User: The target is a cupin type-2 domain-containing protein from Actinomycetes: MSPIDLFDRAVHLLPDGTVESGERRMATDGGGWQLAVFHVDSDADVHAEHWEMHPASDEAVCCLRGSLRLYLRPDIAGAPETTVHLTAGTAFLVPRRRWHRFELDEPSDIMSIGLRGGTRQEPV

The starting nanobody, numbered sequentially like the target, is: EVQLVESGGGLVQAGGSLRLSCVASGITVSDRLMAWYRQPPGNERDWVATIAPDYTLYADSVKGRFTVSRDNAKNTLYLQMNSLEPEDTATYYCWDLDYKIWGQGTLVTVSS

Structure prediction before any mutation:
């Protein structure tokens, strides 16, 4: 009956309206959305040298504290990358199947909300 | 509490081999995307290898020499390092995507 430590546990939002705490994981068997919060200090913490893609849902990427840059890999060969700057109190909605990556301006707290199943990575 | 603990580092001659282990607690290693990084003395952490449920990825500098694997029964990640070079000298860390956490590292020193 204690508050959940968001830096230790995820919140799972299930389709039937149930909300529960759980471990963070890439697959959620009940089709539930995962809300997870991370404290990150460096580009390595966010695996910045890799593109990441979530096929199962759009993702909300929220900056709660600090400052970071989100890069969207272009869908069309030769098109420029899109850069989104996130500061405290802002969020960006990453469309499903869009490859993205992060770099930090400073230590930050990030919240992500999405379906993690089928997540893939590619080196930059 | 989720913890990752690396071991298996040590001093090895160039051309030699080592196997590093990363034992996880508080999570299972199965079906996760996890990675090995290394931090050479005085440098930033560099990515080494990634293991995902159905694929692996390697940095160009280690491709063909290093192999990442996992043993779900032992809840352990491994990094097999062959044909070691002095440039492989670093503290090696395992990392988990879902938690974005590190172990404390294990030192590998490759002498010429």
């Amino acid at each position: 009956m204690s508050p959940i430590d968001l830096f230790d546990r995820a919140v799972h939002l299930l389709p039937d309206g149930t909300v529960e705490s759980g471990e963070r994981r890439m697959a959620t068997d009940g089709g539930g959305w995962q809300l997870a919060v991370f404290h990150v200090d460096s580009d390595a913490d966010v695996h910045a040298e890799h593109w990441e893609m979530h096929p199962a849902s759009d993702e909300a990427v929220c900056c709660l504290r600090g400052s970071l840059r989100l890069y969207l890999r272009p869908d069309i060969a030769g098109a420029p990358e899109t850069t989104v700057h996130l500061t405290a109190g802002t969020a960006f909605l990453v469309p499903r199947r869009r490859w993205h990556r992060f770099e930090l301006d400073e230590p930050s707290d990030i919240m992500s909300i999405g379906l993690r199943g089928g997540t893939r990575q590619e080196p930059v | 509490e989720v913890q990752l603990v690396e071991s298996g580092g040590g001093l090895v001659q160039a051309g030699g081999s080592l196997r590093l282990s990363c034992v996880a607690s508080g999570i299972t290693v199965s079906d996760r995307l996890m990675a090995w990084y290394r931090q050479p003395p005085g440098n930033e952490r560099d990515w080494v290898a990634t293991i995902a449920p159905d694929y692996t990825l390697y940095a160009d500098s280690v491709k063909g020499r290093f192999t990442v694997s996992r043993d779900n029964a032992k809840n352990t990640l491994y990094l097999q390092m062959n044909s070691l070079e002095p440039e492989d000298t670093a503290t090696y860390y395992c990392w988990d995507l879902d938690y974005k956490i590190w172990g404390q590292g294990t030192l590998v020193t490759v002498s010429s």

Model: Every structure and binding outcome here comes from computation, not from experiment.

User: What does Y99L do in the binder's CDR3?

Model: Y99 rests against target R24 and hydrogen-bonds to its backbone. With leucine, the nanobody is far less likely to bind, by the model. No reliable pose emerges, perhaps because leucine offers neither the flat ring nor the hydroxyl. The starting design remains the running best.

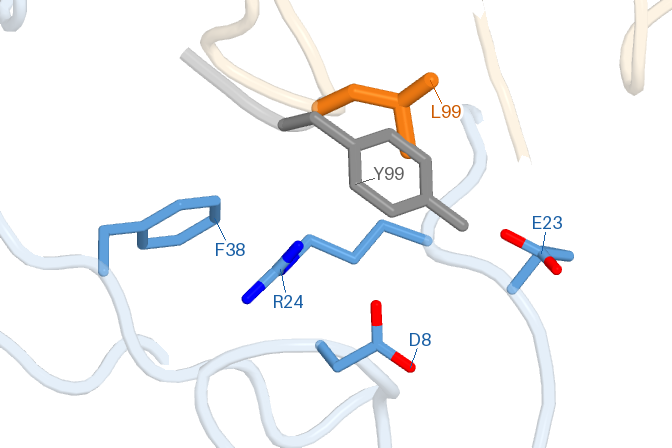
Y99L is shown near target D8, E23, R24 and F38, with the old side chain gray, the new one orange and target residues blue. Dashes in these pictures mark polar contacts in a single prediction; the text follows the consensus of the predictions, so the two can differ.

User: What about Y99R?

Model: This replaces the same tyrosine on target R24, and the predicted loss is large. The mutant has no dependable placement and is dropped. Arginine can donate hydrogen bonds, but its charge may be unwelcome beside another arginine.

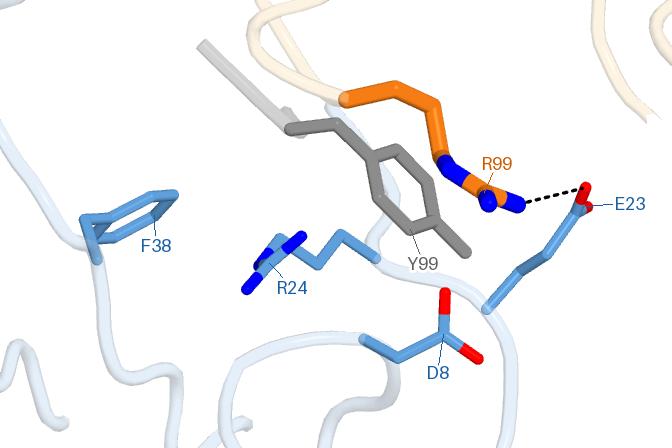
Y99R is shown with target D8, E23, R24 and F38.

User: How do L57W in CDR2 and D98Y in CDR3 fare together?

Model: L57 lies against target P123, while D98 contacts target R24 and R25 and hydrogen-bonds to the M26 backbone. The modelled interface deteriorates sharply, so neither is kept. The pose is uncertain; either large ring might crowd its site, but their effects cannot be separated.

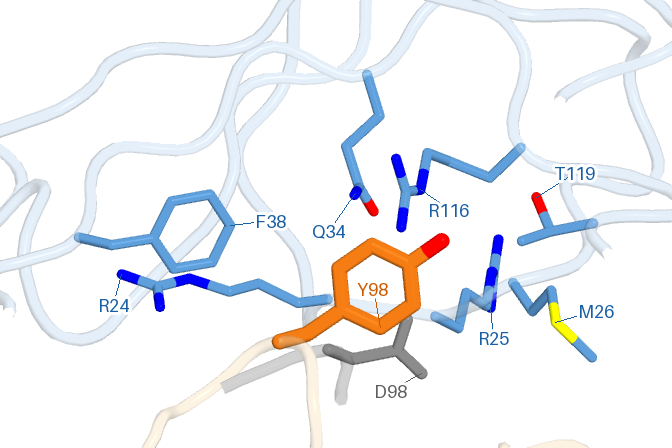
D98Y is laid onto the earlier design's pose, near target R24, R25, M26 and R116.

User: And D98L by itself?

Model: It removes that aspartate from the target's R24 to M26 loop. The modelled interface improves, and this mutant becomes the running best. L98 sits against all three loop residues and makes a backbone hydrogen bond to R24, although binder P53 loses contact with target M26. Leucine probably suits the methionine and the nonpolar stems of the arginines.

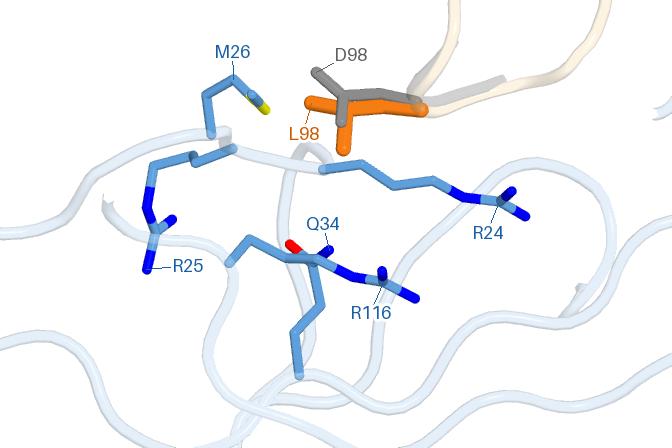
D98L is shown among target R24, R25, M26, Q34 and R116.

User: What happens with I27L in CDR1 plus Y55W in CDR2?

Model: I27 has no consistent target contact, and Y55 leans on target R120 while hydrogen-bonding to the Q121 backbone. The pair brings a predicted gain, and both join the running best. L27 only grazes target E23, whereas W55 covers target R120 and Q121 and hydrogen-bonds to the T119 backbone. The broader ring is a plausible contributor, though neither mutation is tested alone.

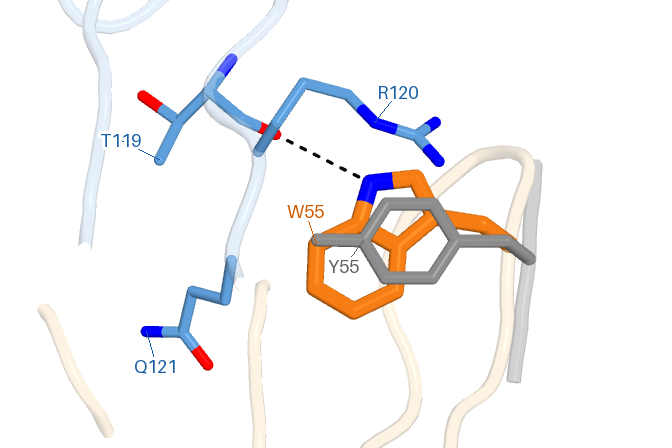
Y55W is shown beside target T119, R120 and Q121.

User: What if L98D puts the aspartate back in this background?

Model: Here L98 touches target R24, R25, M26 and R116, with its backbone bonded to R24. The reversal causes a large predicted loss, so leucine stays. D98 keeps that bond, adds one to the target M26 backbone and forms a salt bridge with R116, while binder P53 regains target M26. These contacts apparently fail to repay the lost leucine packing and the cost of partly burying a charge.

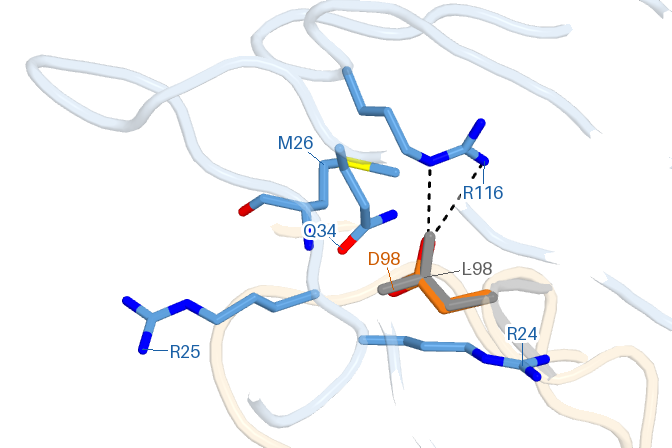
L98D is shown with target R24, R25, M26, Q34 and R116.

User: How about L33R in CDR1 with L98V?

Model: L33 contacts target Q121, and L98 lies along target R24 to M26 and R116. By the model, this mutant is much less likely to bind, and it is set aside. No convincing pose is found, so contacts cannot show whether the new charge, the shorter valine or both are responsible.

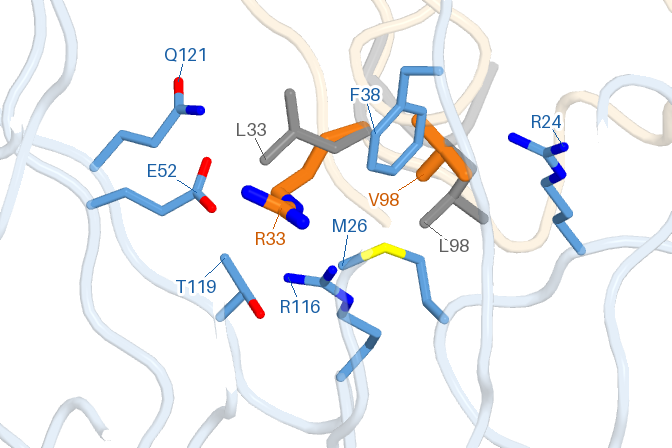
L98V and L33R are laid onto the earlier design's pose, near target R24, M26, E52, R116 and Q121.

User: What does T50S do in CDR2?

Model: T50 only brushes target H47 and Q121. The prediction is essentially unchanged, and the running best keeps threonine. Serine makes the same faint contacts, suggesting that the threonine methyl contributes little.

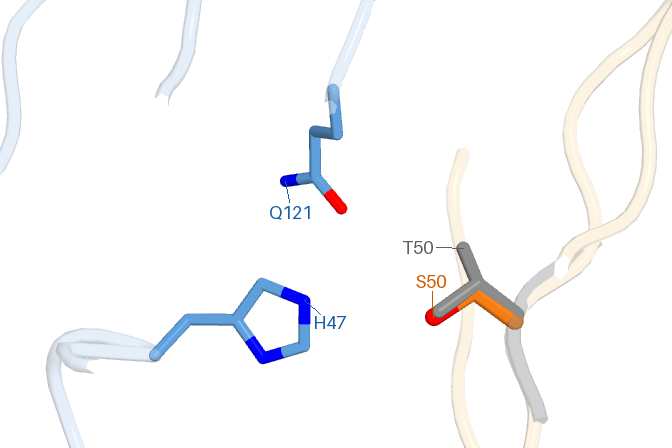
T50S is shown near target H47 and Q121.

User: And L33F?

Model: L33 sits against target Q121. With phenylalanine the modelled interface deteriorates, so leucine is retained. F33 reaches target M26, T119 and R120 as well as Q121, so the contacts alone do not explain the loss. The rigid ring may be too bulky to fit comfortably.

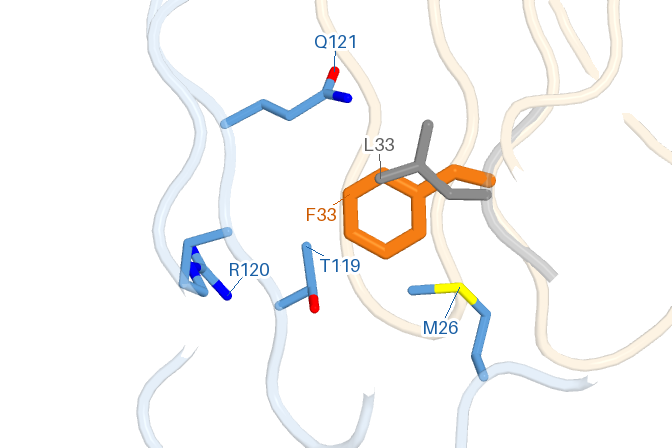
L33F is shown among target M26, T119, R120 and Q121.

User: How does L98W turn out?

Model: L98 nestles against target R24, R25, M26 and R116. Tryptophan gives a large predicted loss and is not kept. It retains the backbone bond to target R24 and most of the contacts, but leaves M26, and binder W95 loses its hydrogen bond to the target D45 backbone. The larger ring may displace CDR3.

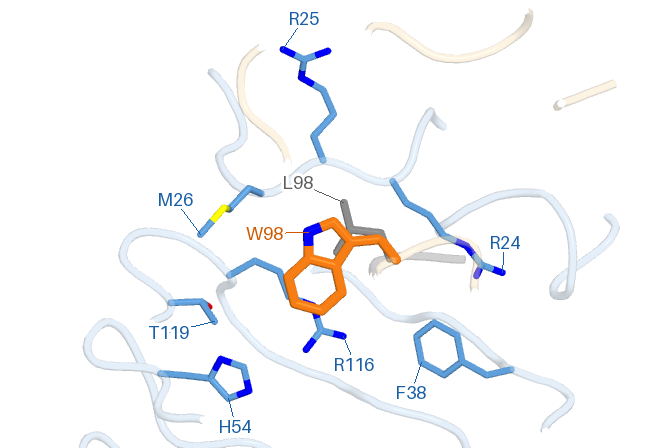
L98W is shown with target R24, R25, M26, F38 and R116.

User: What about T28S in CDR1 together with L98Q?

Model: T28 makes a backbone hydrogen bond to target E23, and L98 spans target R24 to M26 and R116. The model makes this pair far less likely to bind, and neither carries forward. S28 preserves its bond. Q98 hydrogen-bonds to target Q34 but gives up M26 and R116, and binder W95 again loses its bond to target D45. A polar group may suit position 98 poorly, though T28S could share the blame.

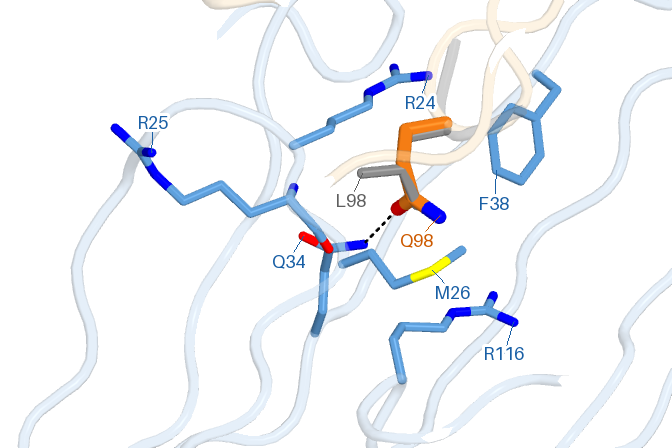
L98Q is shown near target R24, R25, M26, Q34 and R116.

User: What is the effect of T50I?

Model: T50 is only just in reach of target H47 and Q121. The modelled interface deteriorates greatly, leaving the running best as it is. I50 presses on target H47 and H50, and binder D46 ends up near the like-charged target E49. Since serine is tolerated, the added nonpolar bulk may be pushing the binder into a less favorable position.

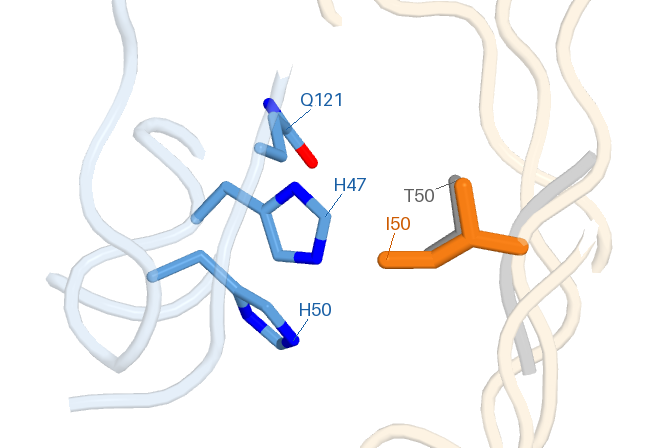
T50I is shown beside target H47, H50 and Q121.

User: And L33I?

Model: The leucine's partner is target Q121. This mutant is about as likely to bind, by the model, and L33 stays. Isoleucine contacts target M26 and T119 instead, apparently an even trade between aliphatic side chains of equal size.

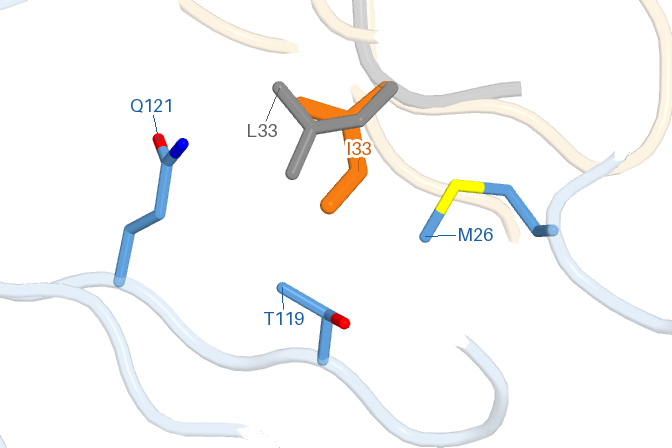
L33I is shown with target M26, T119 and Q121.

User: What does W95L do in CDR3?

Model: W95 lies against target D45 and H47 and hydrogen-bonds to the D45 backbone. A large predicted loss follows, so tryptophan remains. L95 merely skims target A44, and a new contact between binder L97 and target H47 does not compensate. Both the reach of the indole and its NH donor probably matter.

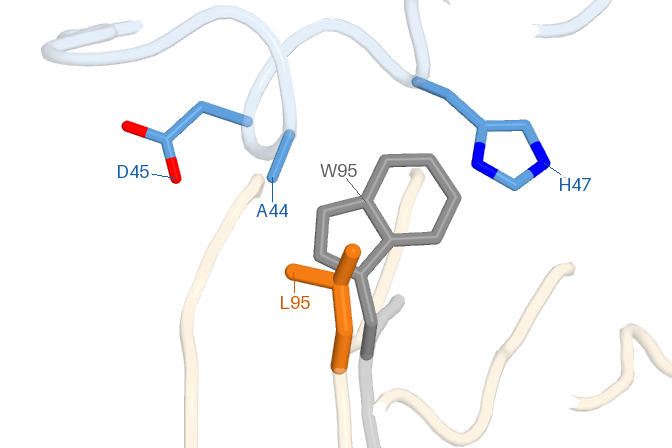
W95L is shown near target A44, D45 and H47.

User: How do W55Y and L98I fare as a pair?

Model: W55 covers target R120 and Q121 and bonds to the T119 backbone; L98 touches target R24 to M26 and R116. The modelled interface deteriorates severely, and both mutations are discarded. Y55 returns to resting on target R120 and bonding to the Q121 backbone, while I98 keeps all of leucine's partners. Such modest contact changes hardly explain the size of the loss, which could come from either position.

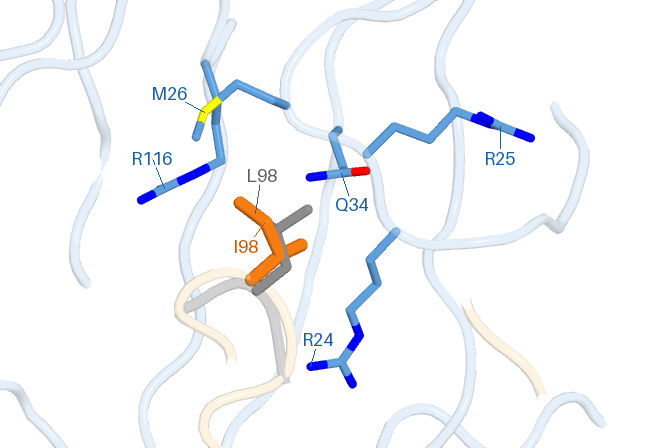
L98I is shown among target R24, R25, M26, Q34 and R116.

User: What about K100R in CDR3?

Model: K100 stretches across target F38 and V40. There is no clear predicted gain or loss, and lysine stays. R100 holds both contacts, though it nears the positive target R116 and binder W95 loses its bond to target D45. The long stem that both side chains share may be what counts.

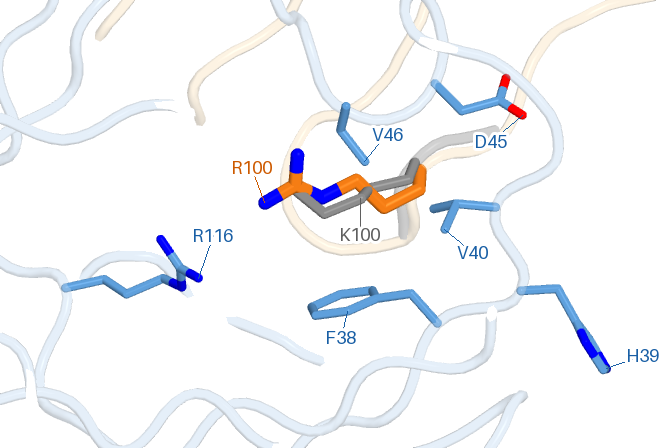
K100R is shown with target F38, V40, D45 and R116.

User: What happens with Y99A?

Model: Y99 lies on target R24 and bonds to its backbone. Alanine leaves the nanobody far less likely to bind, by the model, and is rejected. A99 scarcely reaches target R24 and F38. Binder D31 gains a hydrogen bond to the target A27 backbone, but binder W95 loses its bond to target D45. Along with the leucine and arginine mutants, this suggests a need for tyrosine's ring, hydroxyl or both.

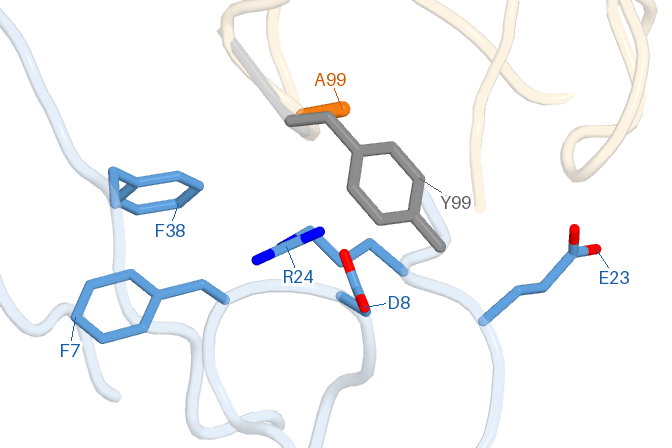
Y99A is shown near target F7, D8, E23, R24 and F38.

User: And R32S in CDR1?

Model: R32 forms a salt bridge with target E23 and hydrogen-bonds to the R24 backbone. The modelled interface improves, and R32S enters the running best. Serine itself only brushes target M26, and binder T28 loses its backbone bond to target E23. However, binder D31 now rests on target R25 and hydrogen-bonds to the M26 backbone, including a backbone-to-backbone link. Removing the long arginine probably lets CDR1 settle closer to this loop.

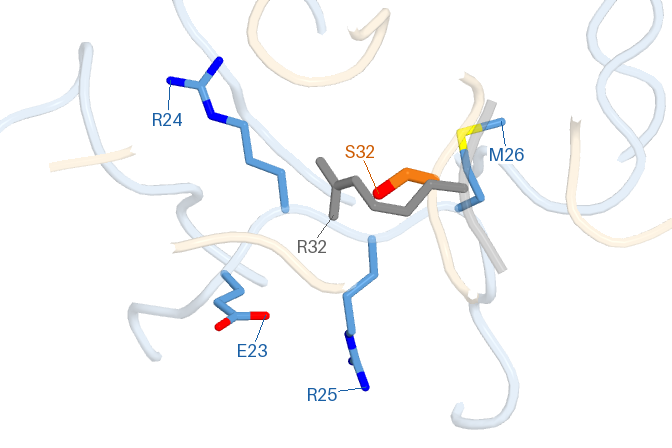
R32S is shown beside target E23, R24, R25 and M26.

User: What does L33R do on its own?

Model: L33 now contacts target M26 and Q121. The predicted loss is large, and leucine is kept. R33 still touches target M26 and forms a salt bridge with E52, but binder L97 loses that glutamate, binder D31 stops packing against target A27, and binder W95 loses its bond to target D45. Accommodating the long, charged side chain seems to disturb its neighbors.

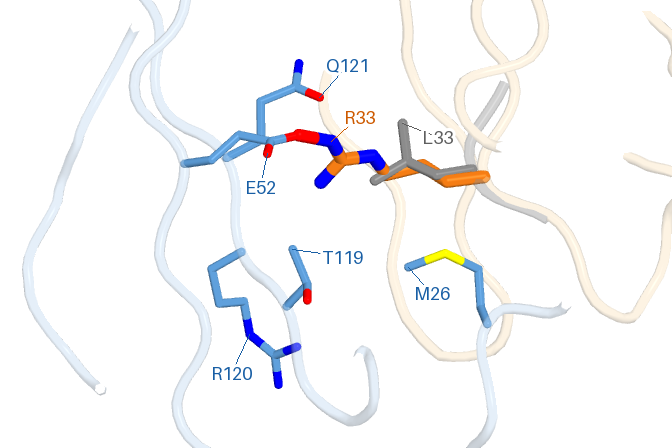
L33R is shown among target M26, E52, T119, R120 and Q121.

User: Which design is best overall?

Model: The one carrying I27L, R32S, Y55W and D98L. By the model it is far more likely to bind than the starting nanobody, and its interface is predicted with confidence. Its sequence is: EVQLVESGGGLVQAGGSLRLSCVASGLTVSDSLMAWYRQPPGNERDWVATIAPDWTLYADSVKGRFTVSRDNAKNTLYLQMNSLEPEDTATYYCWDLLYKIWGQGTLVTVSS

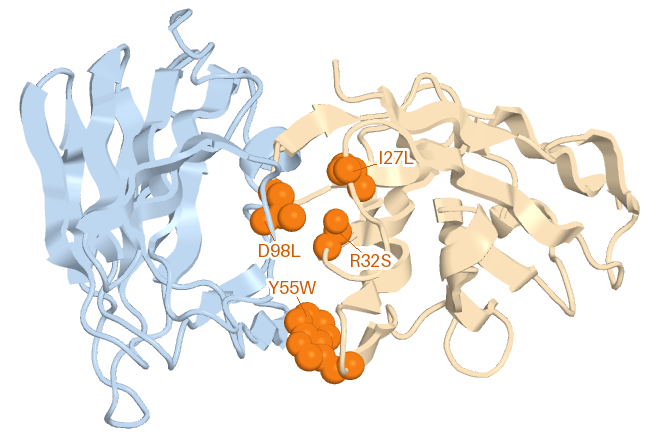
The whole final complex is shown with the target pale blue, the binder pale orange and the side chains that differ from the start as orange spheres.

User: What does this target want from a binder?

Model: The predictions favor close packing and backbone hydrogen bonds along the target's E23 to A27 loop. On the binder, that means leucine at 98, tyrosine at 99 and a small serine at 32, which appears to let D31 engage the loop. They also favor a medium aliphatic residue at 33, either leucine or isoleucine.

A second patch, target A44, D45 and H47, takes aromatic residues that can hydrogen-bond: binder W95, supported by the untested framework residues Y37 and W102. Binder W55 covers target T119 to Q121, although its predicted benefit is seen only together with I27L. Either lysine or arginine at binder position 100 serves target F38 and V40.

The predictions argue against replacing binder Y99 or W95, against aspartate or tryptophan at 98, against phenylalanine or arginine at 33, and against isoleucine at 50, where threonine or serine fits. They also caution against chasing salt bridges: at binder positions 32, 33 and 98, an uncharged residue is favored over one that makes such a bridge.